Target, a hemerythrin-like domain-containing protein from Actinomycetes: MSESQTAPNPLLDELKWVHGMLRRDLAACRRLAADAARGAPAGEIREGLSRLRSQGPLFQLRTNCLAFCRFVHHHHGLEDAAVFPRVRRTAPHLAAAVDRLEADHRVVSDLLDEVEAAAGDLTGDAAAQARARLAAALDTLADHLLEHLDYEEDVLGPVFLTW

Starting binder, a 125-residue nanobody (VHH): DVQLVESGGGLVQPGGSLRLSCAASGRTLIGHIVGWFRQAPGKEREFVVAIRGRRIASDAVSLEGRFTISRDNAKNTVYLQINSLRPEDTAVYYCASADPSARLSTVEESDFDYWGQGTLVTVSS

Here is the predicted structure of the unmutated complex.
Amino acid sequence: MSESQTAPNPLLDELKWVHGMLRRDLAACRRLAADAARGAPAGEIREGLSRLRSQGPLFQLRTNCLAFCRFVHHHHGLEDAAVFPRVRRTAPHLAAAVDRLEADHRVVSDLLDEVEAAAGDLTGDAAAQARARLAAALDTLADHLLEHLDYEEDVLGPVFLTW
Amino acid sequence: DVQLVESGGGLVQPGGSLRLSCAASGRTLIGHIVGWFRQAPGKEREFVVAIRGRRIASDAVSLEGRFTISRDNAKNTVYLQINSLRPEDTAVYYCASADPSARLSTVEESDFDYWGQGTLVTVSS
């Protein structure tokens, strides 16, 4: 038997770790948004206490969604600027796959903008409408982002093993 | 809370086809990994195929191109088309869903939190 000479791949490990965080954080945002849209307890935020401290669950949901969107934008930005150009140079047969990945990032960016807008409205006068809008926006984002993460891992995994 | 209901099982001749349905209520299947498992009499339950979005994970040996999974988000339903049925395909077929945090490429039975009651497929010999 030949000994394995394959070392752990730090780039693939980091990609999967970041993608794992994205999957978990999106799922958490979706659970909270779905609960809020179904009319979770109206007393989640007390008027006086909210002014002096955080506004409780809705403020946390808004904060979590906005932070999540910012992180996805950053992660995709790094891939667009550094990873995908190197894939094109080192694996030109994957040009169509990289085209697809870049296009996915533009679609996801638009969907993140919608999530950000709905999350921003959670603390306004139309909060009930904003809750439903946010839940729907997160569902649409999940439909595109999770498939994209699965696809990206399938494309980049073999490539990273040659780097 | 989500409930999954399988349907479409029944008695079929060898070489025949069936389409199984897995309808969900209580929450959307969007973003979830939905999988089909089967359990033949006297055997352990085994993975058949799973889907998220348009991406599919399957055990290539067990499928031989005879099983096709699809989804309909508007109906919150996942389908399993089984063609060229053989007597060894006789089993109870289960639909199950995993949390969106699971990774499709490495999904295992333990990742599936919600299960249907199963639908029996019998292929006559």
């Amino acid at each position: 038997m030949s000994e394995s000479q394959t070392a752990p791949n730090p780039l693939l490990d980091e990609l999967k770790w970041v993608h794992g965080m994205l999957r978990r954080d999106l799922a958490a945002c979706r659970r909270l948004a779905a609960d809020a849209a179904r009319g979770a307890p109206a007393g989640e935020i007390r008027e006086g206490l909210s002014r002096l401290r955080s506004q409780g669950p809705l403020f946390q949901l808004r904060t979590n969604c906005l932070a999540f969107c910012r992180f996805v934008h950053h992660h995709h930005g790094l891939e667009d600027a550094a990873v995908f150009p190197r894939v094109r140079r080192t694996a030109p047969h994957l040009a169509a796959a990289v085209d697809r990945l870049e296009a996915d990032h533009r679609v996801v960016s638009d969907l993140l903008d919608e999530v950000e807008a709905a999350a921003g409205d959670l603390t306004g006068d139309a909060a009930a409408q904003a809750r439903a809008r946010l839940a729907a926006a997160l569902d649409t984002l999940a439909d595109h982002l999770l498939e994209h993460l699965d696809y990206e891992e399938d494309v980049l995994g073999p490539v990273f093993l040659t780097w | 809370d989500v409930q999954l209901v399988e349907s479409g099982g029944g008695l079929v001749q060898p070489g025949g086809s069936l389409r199984l349905s897995c309808a969900a209520s209580g929450r959307t299947l969007i973003g979830h990994i939905v999988g089909w498992f089967r359990q033949a009499p006297g055997k352990e339950r085994e993975f058949v195929v799973a889907i998220r979005g348009r991406r599919i994970a399957s055990d290539a040996v067990s499928l031989e191109g005879r099983f096709t999974i699809s989804r309909d988000n508007a109906k919150n339903t996942v389908y399993l088309q089984i063609n060229s049925l053989r007597p060894e395909d006789t089993a109870v077929y289960y639909c199950a869903s995993a949390d969106p945090s699971a990774r499709l490429s490495t999904v295992e039975e333990s990742d599936f939190d919600y299960w249907g009651q199963g639908t029996l497929v019998t292929v006559s010999s």

The site is a helical surface with a basic side, including target R23, R24 and R30, and an acidic stretch made of D139, D143, E147, D150, E153 and D154. Target L146 and Y151 offer nonpolar surface among the acids. Every structure and binding outcome described here comes from computation, and none is measured. Residues are numbered sequentially along each chain, not by an antibody scheme.

In the starting design, binder R52, R54 and R55 in CDR2 and R71 in the framework form salt bridges with target D150, E147, D154 and D143, respectively. CDR1 meets target R30 and D143 through binder I30, while CDR3 lies against target R23 and R24. Each mutant is built on the working design, meaning the best design up to that point.

## Mutant 1: S101T

The S101T mutant's predicted grip on the target is tighter than before. Binder S101 in CDR3 rests against target R23 and R24, and threonine keeps both contacts. Elsewhere, binder R54 gains a backbone hydrogen bond to target E147. Threonine retains the hydroxyl and adds a branching methyl group, which may steady the loop or fit the arginine stems more closely. S101T enters the working design.

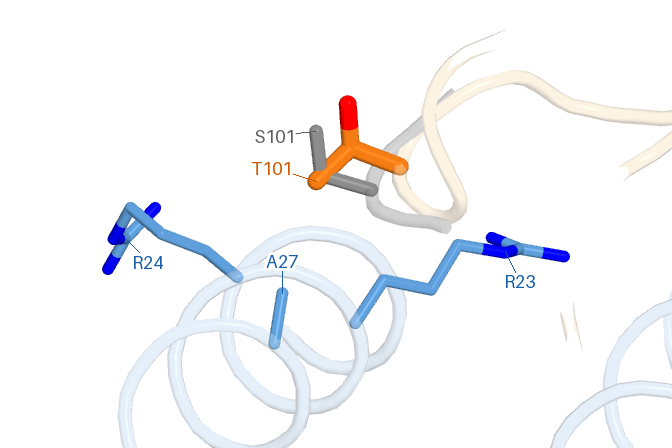
S101T beside target R23, R24 and A27, with the old side chain in gray, the new one in orange and target residues in blue. These views use one predicted model apiece and draw its polar contacts as dashes; the description keeps to bonds found in a majority of the models.

## Mutant 2: R54L

R54L leaves predicted affinity greatly diminished versus the working design. Binder R54 in CDR2 lies against target E147 and holds it with both a salt bridge and a backbone hydrogen bond. With leucine, the binder has no reliably modelled position on the target. The pairing with E147 appears to be worth more than any relief from removing a positive charge near target R100. R54 stays.

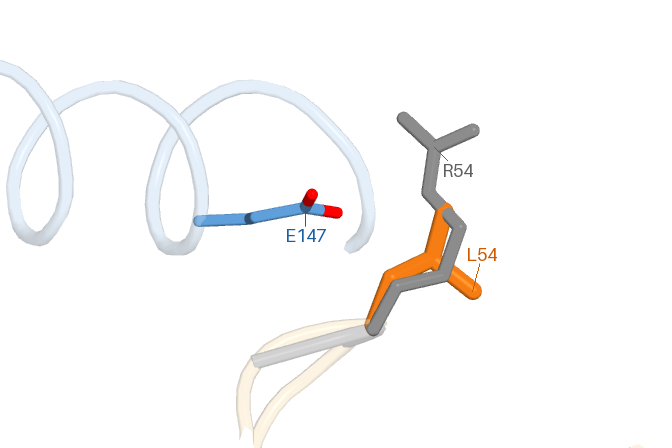
R54L laid onto the earlier design's pose, with target E147.

## Mutant 3: R54L and L104I

With R54L and L104I in place, the binder is predicted to bind the target far more loosely. Binder R54 again gives up the charge that pairs with target E147, while L104 in CDR3, which leans on target D150, changes its branching. No convincing complex emerges. R54L alone is enough for such a loss, so this says little about L104I except that it offers no rescue. Neither mutation is kept.

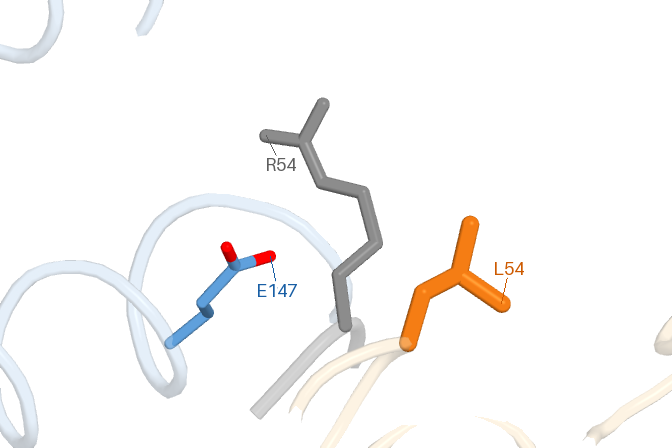
R54L from the double mutant, laid onto the earlier design's pose beside target E147.

## Mutant 4: A102L and R103S

Following A102L and R103S, the binder is expected to bind the target more strongly. In the working design, binder R103 in CDR3 forms a salt bridge with target E153 and a hydrogen bond to the backbone of target K16, but it also brings positive charge close to target K16 and R23. Serine still engages E153, now by a hydrogen bond, without that repulsion. Binder position 102 only grazes target R23, whether it is alanine or leucine.

Relief of charge crowding is a plausible explanation, although the two mutations arrive together and neither can take the credit alone. Both are carried forward.

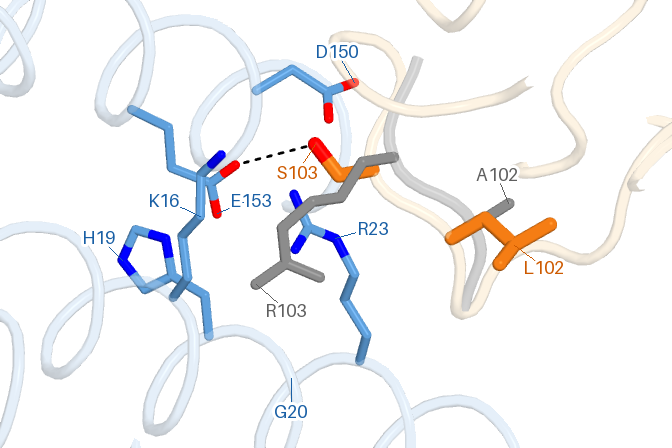
R103S and A102L with target K16, H19, G20, R23, D150 and E153.

## Mutant 5: I30T

The I30T mutant's modelled grip is much looser than before. Binder I30 in CDR1 makes a backbone hydrogen bond to target R30 and sets its side chain against target D139 and D143. Threonine preserves the hydrogen bond but loses both packing contacts. It is branched like isoleucine, yet shorter and more polar, and probably cannot cover the same patch of helix. The working design keeps I30.

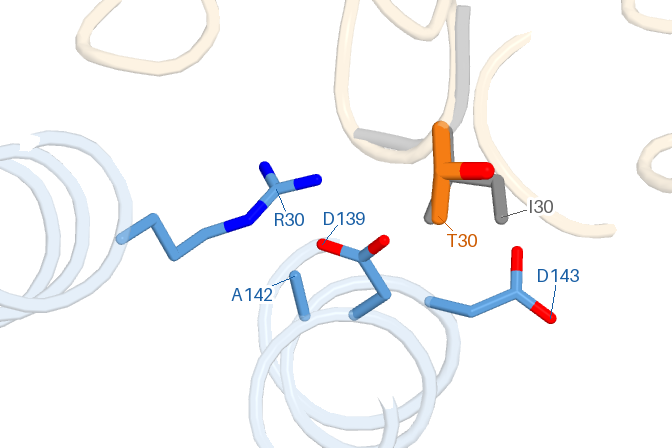
I30T with target R30, D139, A142 and D143.

## Mutant 6: R52L

For R52L, computed affinity is sharply diminished versus the working design. Binder R52 in CDR2 does two jobs, pairing with target D150 and lying against target L146, although it sits near the like charge of target R23. Leucine could in principle suit L146, but it cannot form the salt bridge, and the mutant has no dependable docked arrangement. Arginine's reach and charge seem to matter here, and R52 stays.

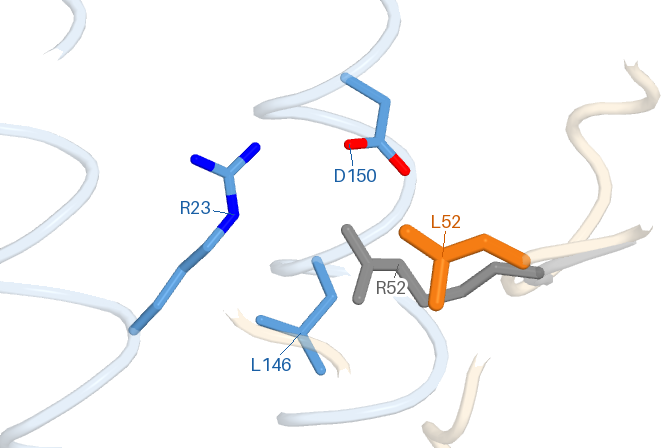
R52L laid onto the earlier design's pose, with target R23, L146 and D150.

## Mutant 7: R54W

Once R54W is introduced, the binder is predicted to bind much more loosely. Tryptophan offers a broad packing surface but no charge to replace the salt bridge from binder R54 to target E147, and the binder's placement becomes uncertain. Since an aliphatic and an aromatic replacement both fare badly, the likely need is for positive charge rather than bulk. The mutation is dropped.

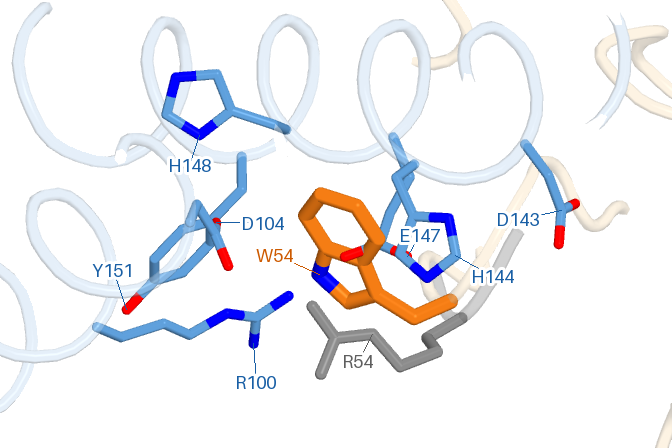
R54W laid onto the earlier design's pose, among target residues including R100, H144, E147 and Y151.

## Mutant 8: D99P

Following D99P, the modelled binder holds the target more strongly. Binder D99 in CDR3 pairs with target R31 in the starting design, but by this stage it has no lasting target contact, and proline has none either. Binder T101 also stops resting on target R23, so the contacts do not explain the gain. Proline restricts the backbone and may help hold the loop in a suitable shape. D99P joins the working design.

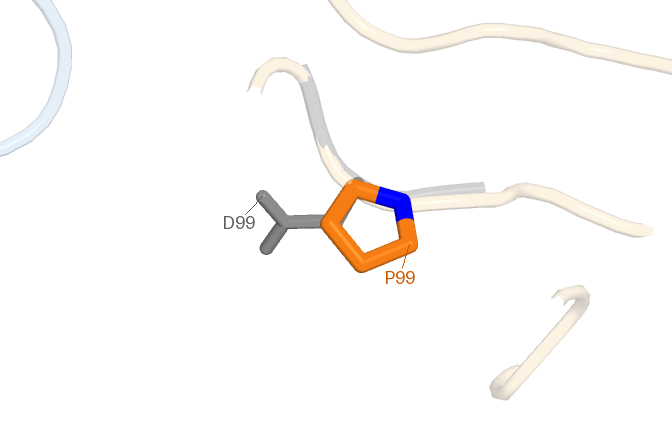
D99P, with no target residue near enough to be drawn.

## Mutant 9: I30F and V107S

The predicted grip of the mutant carrying I30F and V107S is far looser than before. Phenylalanine at binder position 30 keeps the backbone hydrogen bond to target R30 and the contact with target D139, but loses target D143. The binder shifts, and its framework R71 loses the salt bridge to D143 as well. Binder position 107 in CDR3 has no consistent target contact before or after.

The ring may be too bulky for the space isoleucine fills, though an indirect effect of V107S cannot be excluded. Neither mutation is kept.

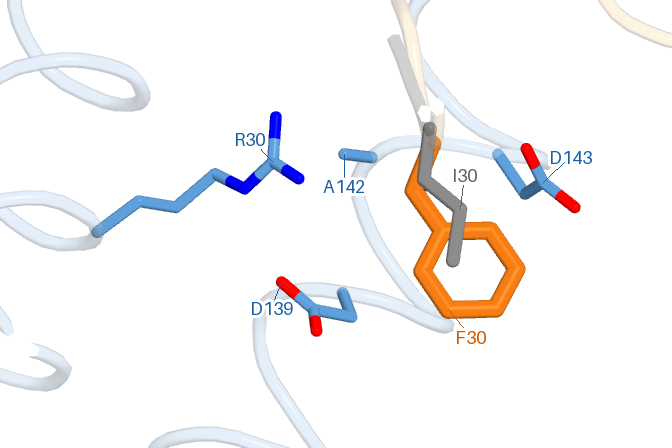
I30F with target R30, D139, A142 and D143.

## Mutant 10: T101Y

T101Y leaves expected affinity greatly diminished versus the working design. Binder T101 now rests only on target R24, whereas tyrosine reaches both R23 and R24. The added contact gives no account of the loss. Aromatic rings often stack well with arginine, but serine and threonine both suit this position, which suggests that the loop accommodates a large ring only at a cost. T101 stays.

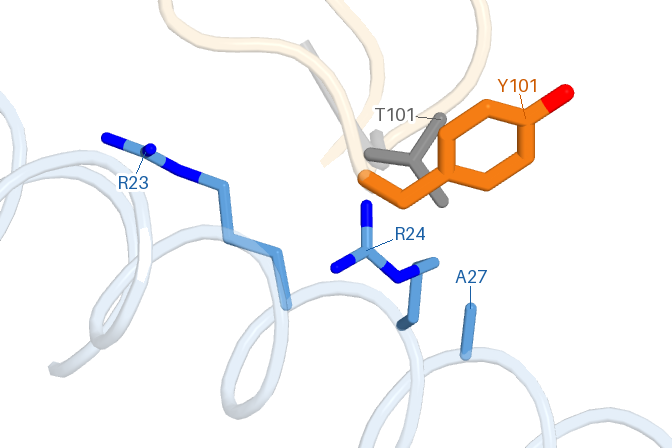
T101Y with target R23, R24 and A27.

## Mutant 11: L104V and F112L

With L104V and F112L in place, the binder is computed to bind more loosely. Binder L104 touches target D150 and makes a backbone hydrogen bond to it, and valine preserves both interactions. Binder position 112, also in CDR3, makes no regular contact with the target in either form. The contacts leave the decline unexplained, though either smaller side chain might support the loop less well. Both mutations are discarded.

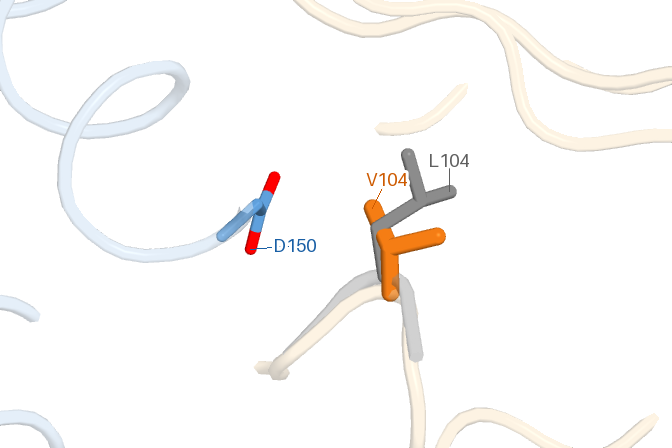
L104V beside target D150.

## Mutant 12: L102Y

Following L102Y, the binder is predicted to bind far more weakly. Binder L102 just brushes target R23, and tyrosine finds no stable contact. Over in CDR2, binder R54 and R55 both lose their packing against target E147. A larger, more polar residue in CDR3 may therefore disturb how the neighbouring loop sits, even from a position that hardly meets the target. L102 stays.

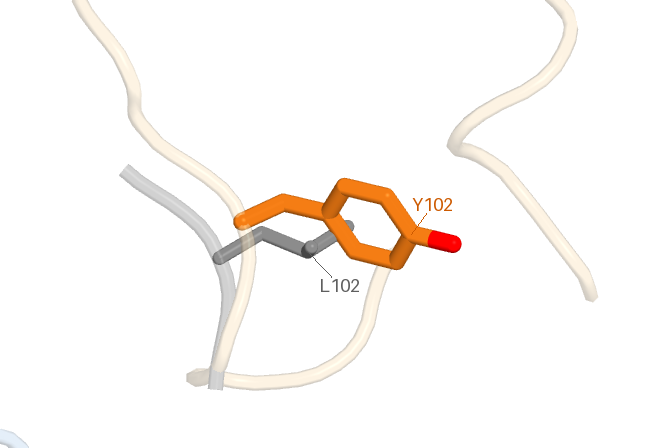
L102Y with the old binder laid onto the new pose, and no target residue near enough to be drawn.

## Mutant 13: S103D

The S103D mutant's computed grip is much looser than before. Binder S103 hydrogen-bonds to target E153, and with aspartate no trustworthy binding geometry is found. The mutation replaces a hydrogen-bond donor with a negative charge, which would probably repel E153 and nearby target D150. Taken with the earlier arginine, this suggests that a neutral residue best suits a spot lying between acidic and basic target groups. S103 stays.

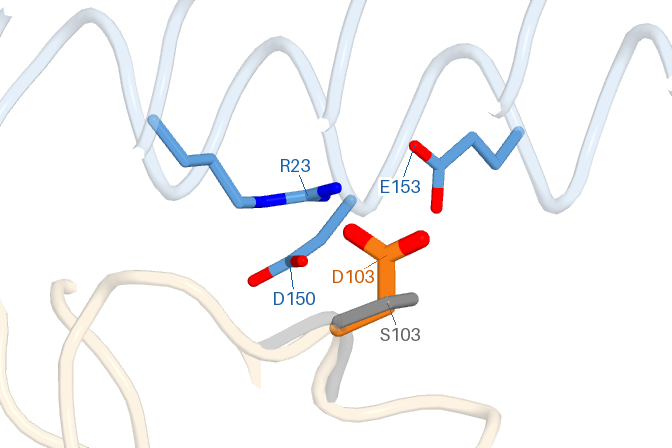
S103D laid onto the earlier design's pose, with target R23, D150 and E153.

## Mutant 14: G53Y

For G53Y, predicted affinity falls far below that of the working design. Binder G53 sits between R52 and R54 in CDR2 and lightly skims target D143 and E147. Tyrosine presses against target D143, H144 and E147 and hydrogen-bonds to H144, but the binder takes up a different pose. Making room for the ring probably sacrifices a better overall fit, which the new local contacts do not repay. G53 stays.

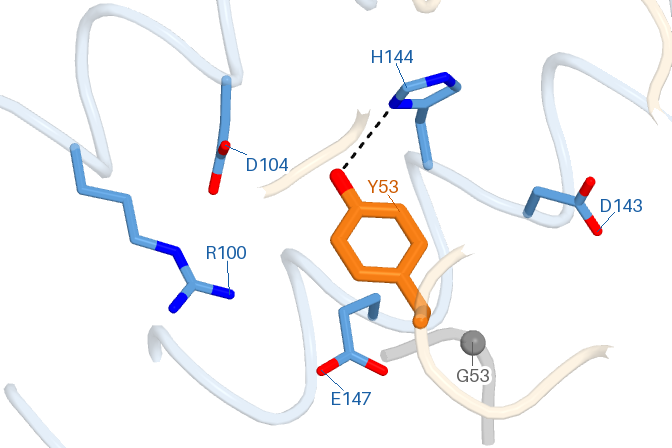
G53Y with target R100, D104, D143, H144 and E147.

## Mutant 15: P100G

Once P100G is made, the binder is expected to bind far more loosely. Binder P100 in CDR3 has only glancing contact with target R23, A27 and L146, yet the glycine mutant cannot be placed on the target with any certainty. Exchanging the most constrained residue for the most flexible one likely loosens the loop's shape. P100 stays.

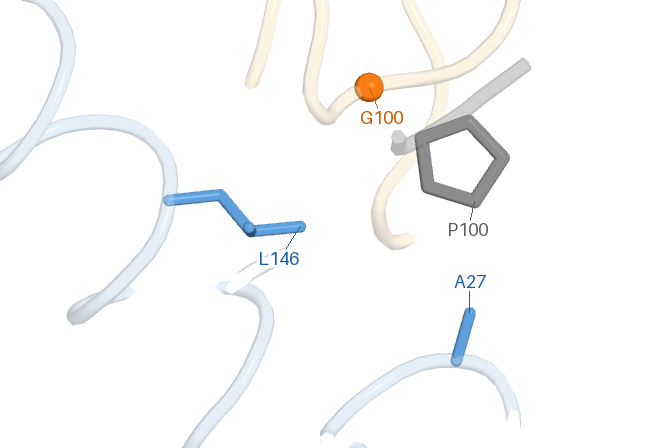
P100G laid onto the earlier design's pose, with target A27 and L146.

## Mutant 16: G31R

Following G31R, predicted binding is much weaker. Binder G31 in CDR1 lies just within reach of target R30 and L146, and the arginine mutant yields no well-defined complex. A long side chain may not fit so close to the helices, and its charge could also repel target R30. G31 stays.

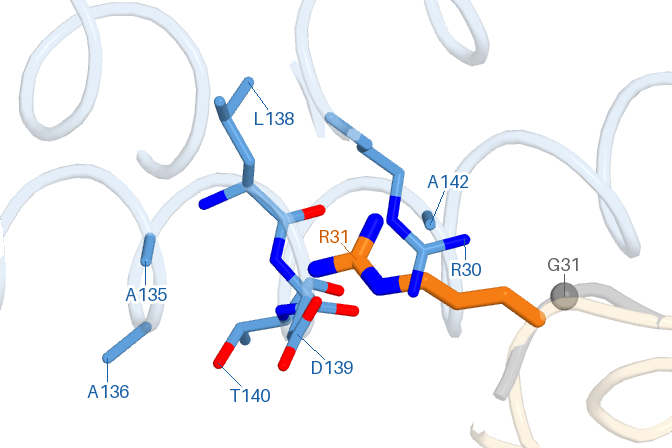
G31R laid onto the earlier design's pose, among target residues including R30, L138, D139 and A142.

## The final design

The best design overall is mutant 8, which carries D99P, S101T, A102L and R103S, all in CDR3. It is predicted to bind far better than the starting nanobody, and its interface is modelled with confidence.

Final sequence: DVQLVESGGGLVQPGGSLRLSCAASGRTLIGHIVGWFRQAPGKEREFVVAIRGRRIASDAVSLEGRFTISRDNAKNTVYLQINSLRPEDTAVYYCASAPPTLSLSTVEESDFDYWGQGTLVTVSS

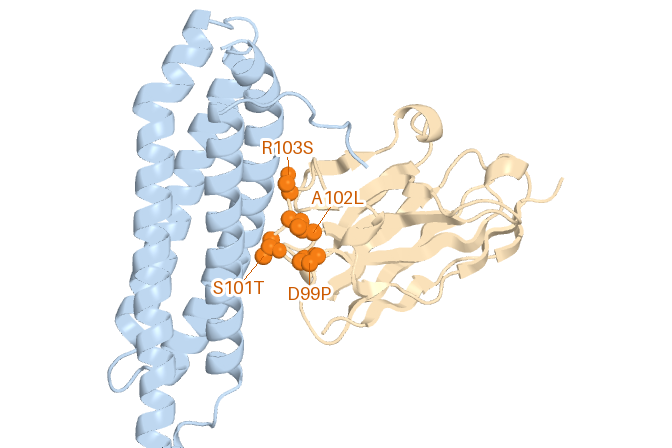
The whole final complex, with the target in pale blue, the binder in pale orange and the side chains that differ from the start as orange spheres.

## What this target wants

The predictions favor arginines facing the acidic stretch: binder R52 with target D150, R54 with E147, R55 with D154 and R71 with D143. Hydrophobic replacements at binder positions 52 and 54 are strongly disfavored, while the case for R55 and R71 rests on their contacts alone. At binder position 30, a medium-sized aliphatic side chain is preferred, spanning target D139 and D143 while the backbone bonds to target R30.

In CDR3, the predictions favor neutral residues and, it seems, a constrained loop. That means prolines at binder positions 99 and 100, a compact threonine at 101 against target R24, leucine rather than tyrosine at 102, a small hydrogen-bond donor at 103 for target E153, and leucine at 104 against target D150.

They argue against an acid at binder position 103, large side chains in place of binder G31 or G53, and aromatic substitutions at the positions tried. Added contacts alone do not improve predicted binding on this surface, where the better designs keep the salt bridges to the acidic stretch from CDR2 and the framework in place.